User: The target is a 4-oxalocrotonate tautomerase-like domain-containing protein.

Target sequence: MDWGHPGEPTGTRGGRRAQRPPLATESRSTDMPIVTVQQGPRSVELKRELVKQITDAFVDAYRIPAETVQVWIQEFPADSWGAAGKLTADK

Starting minibinder: SNNFIPQRLQVSPSGKKTLLRVKDEDGNPVLYLVIKQKGNKVEKVYAGASRAEAEAAFAAAKEEDQ

Backbone model:
Amino acid sequence: MDWGHPGEPTGTRGGRRAQRPPLATESRSTDMPIVTVQQGPRSVELKRELVKQITDAFVDAYRIPAETVQVWIQEFPADSWGAAGKLTADK
Amino acid sequence: SNNFIPQRLQVSPSGKKTLLRVKDEDGNPVLYLVIKQKGNKVEKVYAGASRAEAEAAFAAAKEEDQ
Repeated sequence: MDWGHPGEPTGTRGGRRAQRPPLATESRSTDMPIVTVQQGPRSVELKRELVKQITDAFVDAYRIPAETVQVWIQEFPADSWGAAGKLTADK
Repeated sequence: SNNFIPQRLQVSPSGKKTLLRVKDEDGNPVLYLVIKQKGNKVEKVYAGASRAEAEAAFAAAKEEDQ
């Protein structure tokens, strides 16, 4: 068990040892999330708000520090994406 | 890996309310988010694991005239 060796931190009595388990680490999907939002162009003010709200949602849901969450915004004008065989600009 | 691209499950006709679904790398839905734009602000109306609650929050959220 890669996780199942807590060396108990010796917090029950205080003693210390090499306190992290030796990490035969596996990647967890929530360790350092990169959330990529694909959208049309928006004001920087709305993008600031979106980054904040998504970050807060991940922090709350996964109990991870905000500093581990990245939010990337990719903006695509209507002539650069499509669906169902039609360019968005042609709808 | 830990890359997430939220899926837009519902967007109101004005574009001001959005229901997002985020899945983990195993394909399990892990977070639903309802956001509402209000001028230059974005409000988080719902965040949680329940699709039904998120859908109800999306439907109930009132768009404000700006």

All structures and binding outcomes here are predictions, with no measurements behind them.

What happens on changing the binder's proline 6 to methionine?

Reply: Predicted affinity is higher, and this mutant becomes the working design. Pro6, in the binder's first strand, touches only the target's Val35. Met6 reaches target Val37 and Ile54 and forms a backbone hydrogen bond with Thr36. Methionine has the backbone NH that proline lacks and a longer nonpolar side chain, so it probably helps both strand pairing and packing. Nearby, binder Ile5 settles against target Thr36, while binder Arg8 loses its hydrogen bond to target Gln38 and sits near Arg42.

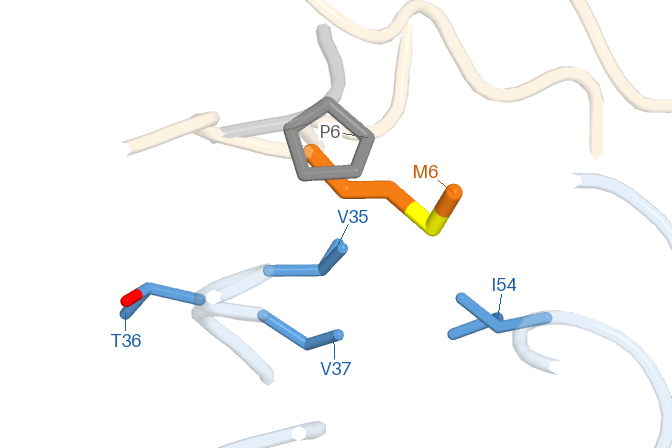
Proline 6 to methionine, with the old side chain gray, the new one orange, and target Val35, Thr36, Val37 and Ile54 blue. In every panel, a dashed line is a polar contact in that particular model; the description keeps to bonds found in a majority of the models.

User: What about valine 42 to leucine?

Reply: The modelled interface improves, so the swap is kept. In the binder's fourth strand, Val42 lies against Glu49 and Gln53 of a target helix, and its backbone hydrogen-bonds to both. Leu42 keeps those bonds and contacts target Leu46, Glu49 and Leu50. Its extra carbon seems to bring the two hydrophobic leucines within reach.

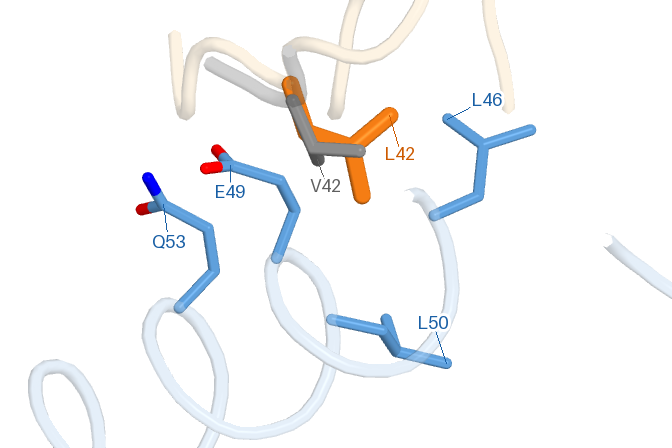
Valine 42 to leucine, beside target Leu46, Glu49, Leu50 and Gln53.

User: And asparagine 2 to glutamine?

Reply: This is predicted to be tolerated, without gain, and Asn2 stays. Either residue in this binder loop pairs its backbone with target Ile34. Gln2 adds a backbone bond to target Met32 and a contact with Ser29, and binder Ser1 meets Met32 too. The contacts do not explain why these additions bring no benefit.

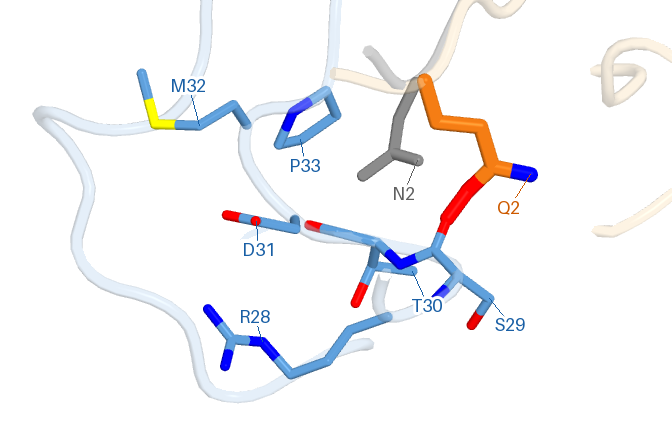
Asparagine 2 to glutamine, with the target stretch from Arg28 to Pro33.

User: How does arginine 8 to proline fare?

Reply: The mutant is expected to be a stronger binder and becomes the working design. Arg8, in the first strand, holds a positive charge near the target's Arg42, whereas Pro8 only grazes target Gln38. Relief of that repulsion is the likely reason, though new contacts elsewhere may contribute: binder Asn2 bonds to the backbone of target Asp31, and binder Phe4 and Met6 reach target Tyr62 and Val35, respectively.

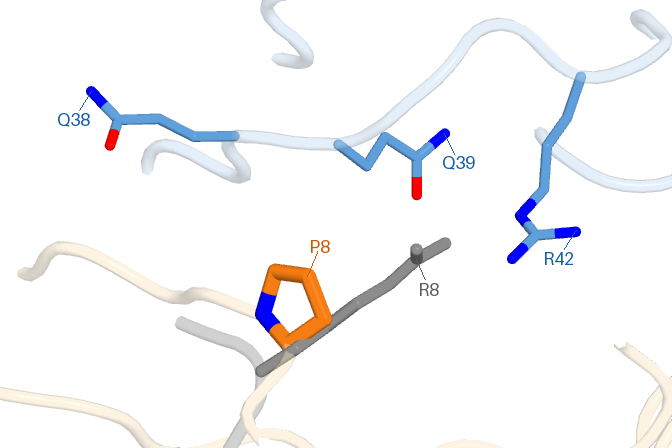
Arginine 8 to proline, near target Gln38, Gln39 and Arg42.

User: What does methionine 6 to arginine do?

Reply: The modelled interface deteriorates, so Met6 remains. Methionine nestles among target Val35, Val37 and Ile54, and in the working design its backbone pairs with target Thr36 and Gln38. Arg6 gives all that up for a salt bridge with target Glu8, and the binder shifts position, with its Ser1 replacing Asn2 in pairing with target Ile34. A charged side chain probably suits the hydrophobic patch poorly.

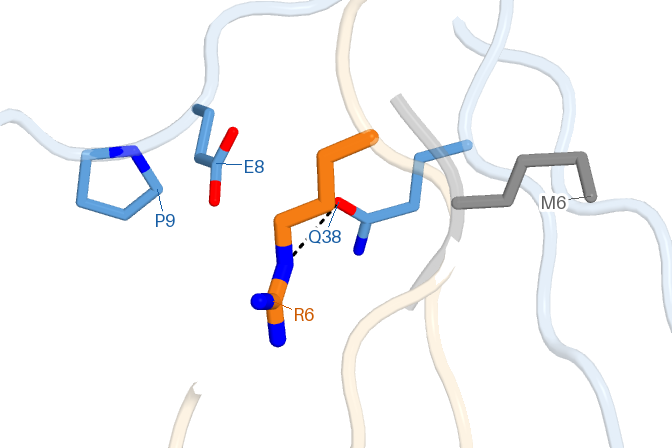
Methionine 6 to arginine, with the old binder overlaid on the new pose and target Glu8, Pro9 and Gln38 drawn.

User: What comes of changing leucine 42 to glycine?

Reply: Predicted affinity is much lower, and the swap is dropped. Gly42 keeps a backbone bond to target Gln53 but loses the bond to Glu49 and all packing against Leu46, Glu49 and Leu50. Several contacts along the binder's first strand go too. Having no side chain, glycine presumably leaves the helix surface uncovered, and it may also loosen its own strand.

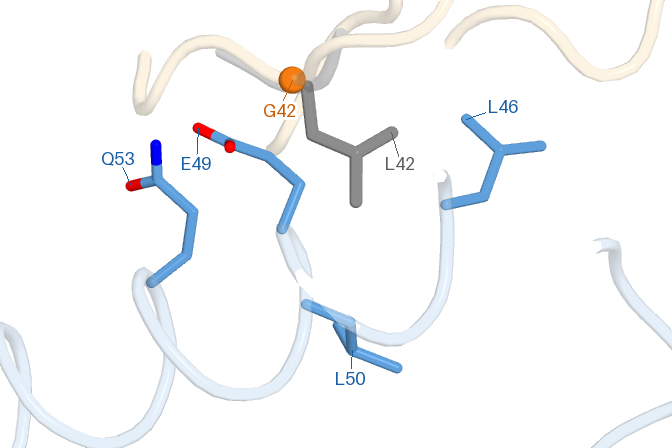
Leucine 42 to glycine, facing target Leu46, Glu49, Leu50 and Gln53.

User: How about asparagine 3 to leucine?

Reply: Predicted affinity is about the same, so Asn3 is retained. This first-strand residue only brushes target Ile34, while leucine rests against it. However, binder Asn2 loses its contacts with target Asp31 and Met32, which may offset the new hydrophobic contact.

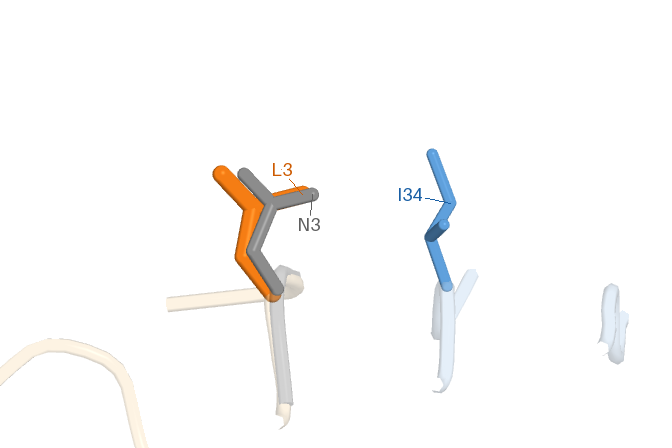
Asparagine 3 to leucine, next to target Ile34.

User: And isoleucine 5 to glutamine?

Reply: That swap is predicted to be damaging and is left out. Ile5 leans on target Thr36 from the first strand. Gln5 hardly reaches it, and binder Asn2 loses its bond to target Asp31. Isoleucine's branched side chain favors strand geometry, so the flexible, polar glutamine may cost both packing and strand stability.

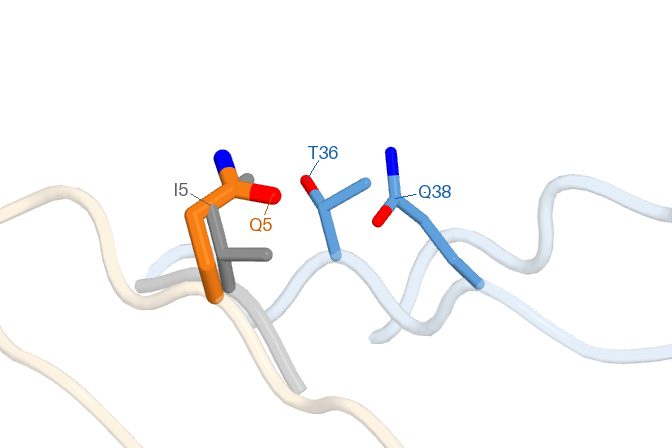
Isoleucine 5 to glutamine, with target Thr36 and Gln38.

User: What is the effect of leucine 42 to isoleucine?

Reply: The modelled interface holds steady, and the working design keeps leucine. Ile42 covers the same target Leu46, Glu49 and Leu50, adds packing with Gln53 and loses the backbone bond to Glu49. This suggests that reaching the target's leucines matters more than the exact branching or that one bond.

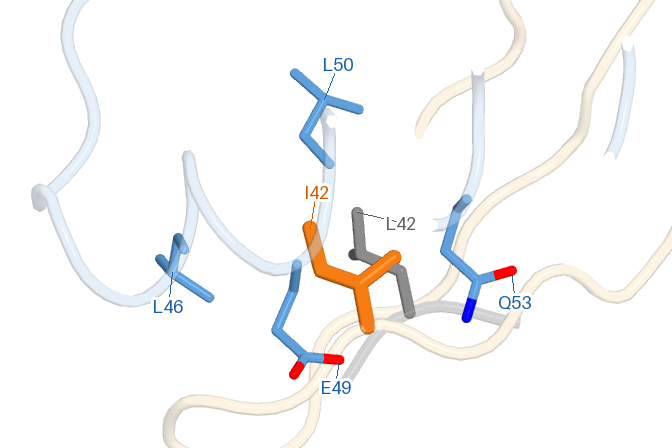
Leucine 42 to isoleucine, against target Leu46, Glu49, Leu50 and Gln53.

User: What about alanine 47 to methionine?

Reply: It is predicted to be tolerated but no better, so it is not carried forward. Ala47, in the fourth strand, has no consistent contact with the target. Met47 reaches target Ala57 and Asp60, but binder Leu31 and Leu33 lose touch with target Phe58 and Ile54, respectively. The larger side chain appears to trade one set of contacts for another.

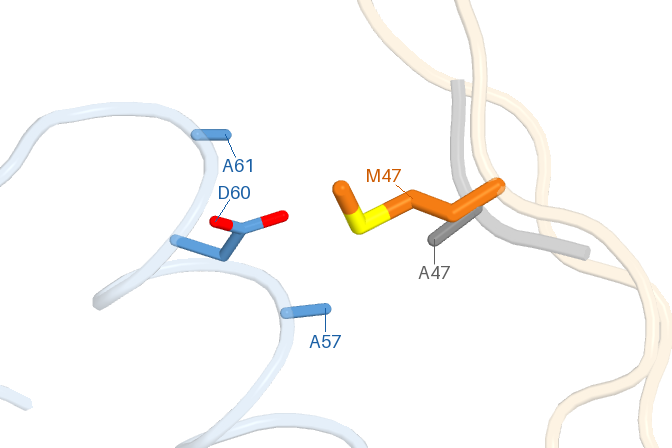
Alanine 47 to methionine, near target Ala57, Asp60 and Ala61.

User: How does isoleucine 35 to phenylalanine turn out?

Reply: The mutant is expected to bind about equally well, and Ile35 stays. From the third strand, isoleucine touches target Gln53, and the aromatic ring extends to Leu50 as well. Binder Lys41 also meets target Glu49. These gains may be cancelled as binder Leu33 leaves target Ile54 and binder Lys44 loses its hydrogen bond to target Gln53.

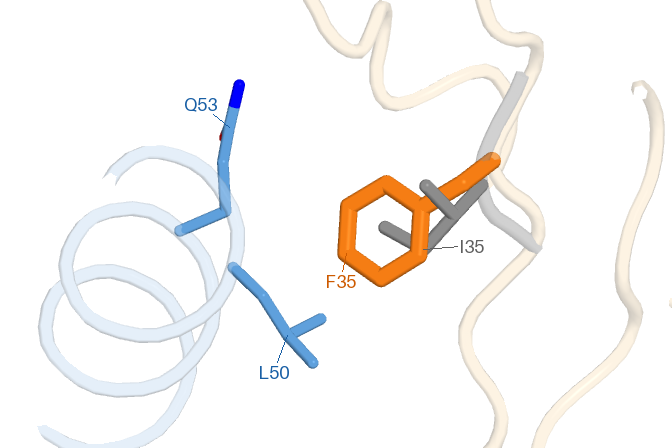
Isoleucine 35 to phenylalanine, with target Leu50 and Gln53.

User: And leucine 42 to proline?

Reply: This mutant is expected to be a far weaker binder and is set aside. Pro42 touches only target Glu49, losing Leu46, Leu50 and the backbone bonds to Glu49 and Gln53. Binder Phe4 also loses target Thr30 and Tyr62. Proline's short ring and missing NH probably leave it unable to supply either the reach or the hydrogen bonding used here.

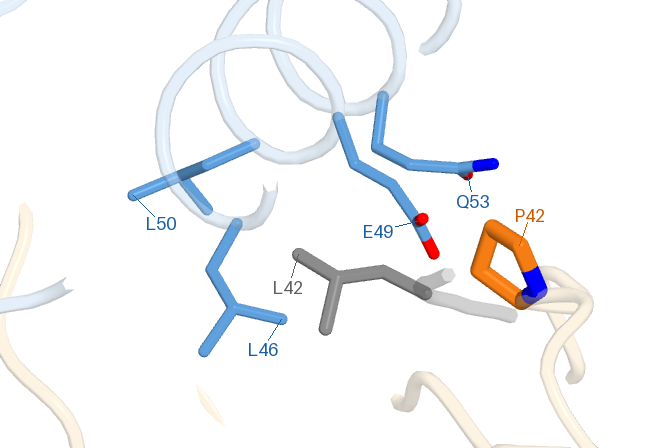
Leucine 42 to proline, alongside target Leu46, Glu49, Leu50 and Gln53.

User: What happens with glutamate 43 to histidine?

Reply: Predicted affinity hardly moves, so Glu43 remains. This fourth-strand residue only skims target Gln53, and histidine makes no lasting contact. There seems to be little interaction to lose.

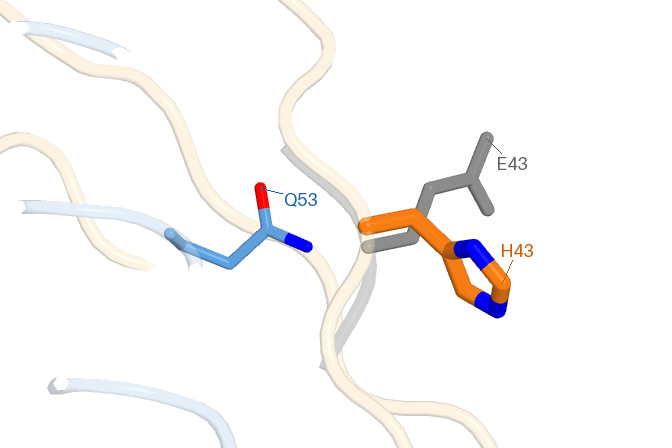
Glutamate 43 to histidine, with target Gln53.

User: What does phenylalanine 4 to valine do?

Reply: The modelled interface deteriorates sharply, and Phe4 is kept. From the first strand, its ring contacts target Thr30, Pro33, Val35, Phe58 and Tyr62, spanning loop, strand and helix. Val4 preserves the backbone bonds to target Ile34 and Thr36 but reaches only Val35 and Phe58. The binder also shifts, and its Leu33 loses target Ile54. The large ring likely provides an anchor that strand pairing cannot replace.

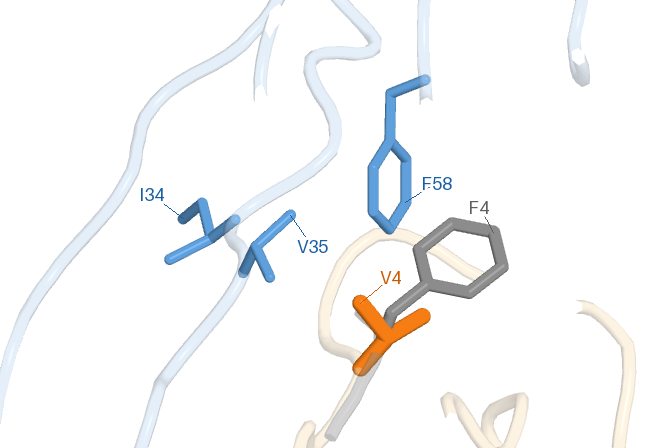
Phenylalanine 4 to valine, with the old binder overlaid on the new pose and target Ile34, Val35 and Phe58 drawn.

User: How about glycine 39 to arginine?

Reply: The swap is predicted to be neutral and is not adopted. Both residues in this binder loop make only glancing contact with target Leu46, so the added bulk and charge probably stay mostly in solvent.

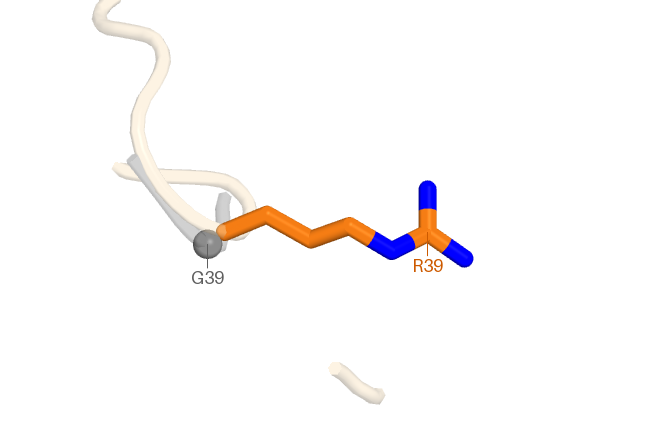
Glycine 39 to arginine, with no target residue close enough to draw.

User: And asparagine 2 to tyrosine?

Reply: Predicted affinity is essentially unchanged, so Asn2 stays. Tyr2 keeps the backbone pairing with target Ile34 but exchanges the Asp31 bond and Met32 packing for a Ser29 contact and a backbone bond to Met32. Binder Ser1 now rests on that methionine. Glutamine gives the same arrangement, suggesting that the side chain matters little in this loop position.

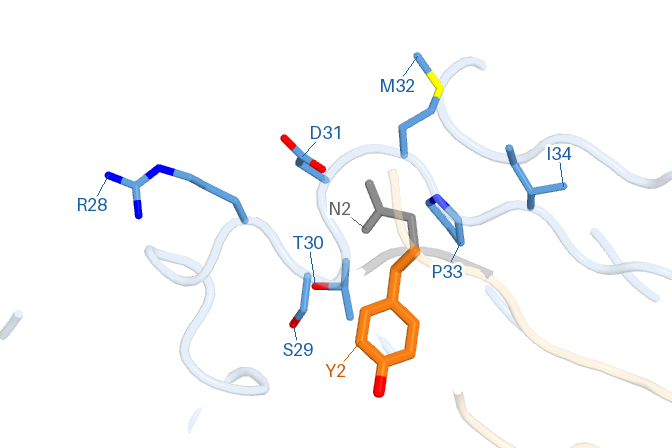
Asparagine 2 to tyrosine, with the target stretch from Arg28 to Ile34.

User: Which design ranks best overall?

Reply: The best is the working design: SNNFIMQPLQVSPSGKKTLLRVKDEDGNPVLYLVIKQKGNKLEKVYAGASRAEAEAAFAAAKEEDQ

It carries proline 6 to methionine, arginine 8 to proline and valine 42 to leucine. Its predicted affinity is much higher than that of the starting design, and its interface is modelled with confidence.

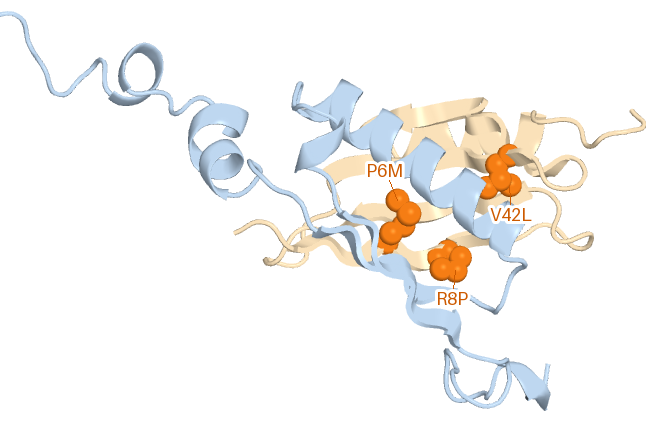
The whole final complex, with the target pale blue, the binder pale orange and the side chains that differ from the start as orange spheres.

User: What does this target want from a binder?

Reply: The predictions favor a binder strand that pairs with the target's backbone at Ile34, Thr36 and Gln38 and supports that pairing with hydrophobic side chains. That means a large aromatic at binder position 4, reaching target Phe58 and Tyr62, a branched nonpolar residue at 5, against target Thr36, and a long nonpolar one at 6, among target Val35, Val37 and Ile54. They also favor a second anchor, leucine or isoleucine at binder position 42, covering Leu46 and Leu50 on the target helix. Binder positions 2, 3, 35, 39, 43 and 47 accept the swaps tried without benefit.

The predictions argue against shrinking the anchors at 4 and 42, placing polar or charged residues at 5 or 6, and holding a positive charge near target Arg42. Proline depends on its setting: it is favored over arginine at binder position 8, but disfavored at 6 and 42, where backbone hydrogen bonds and side-chain reach both appear to count.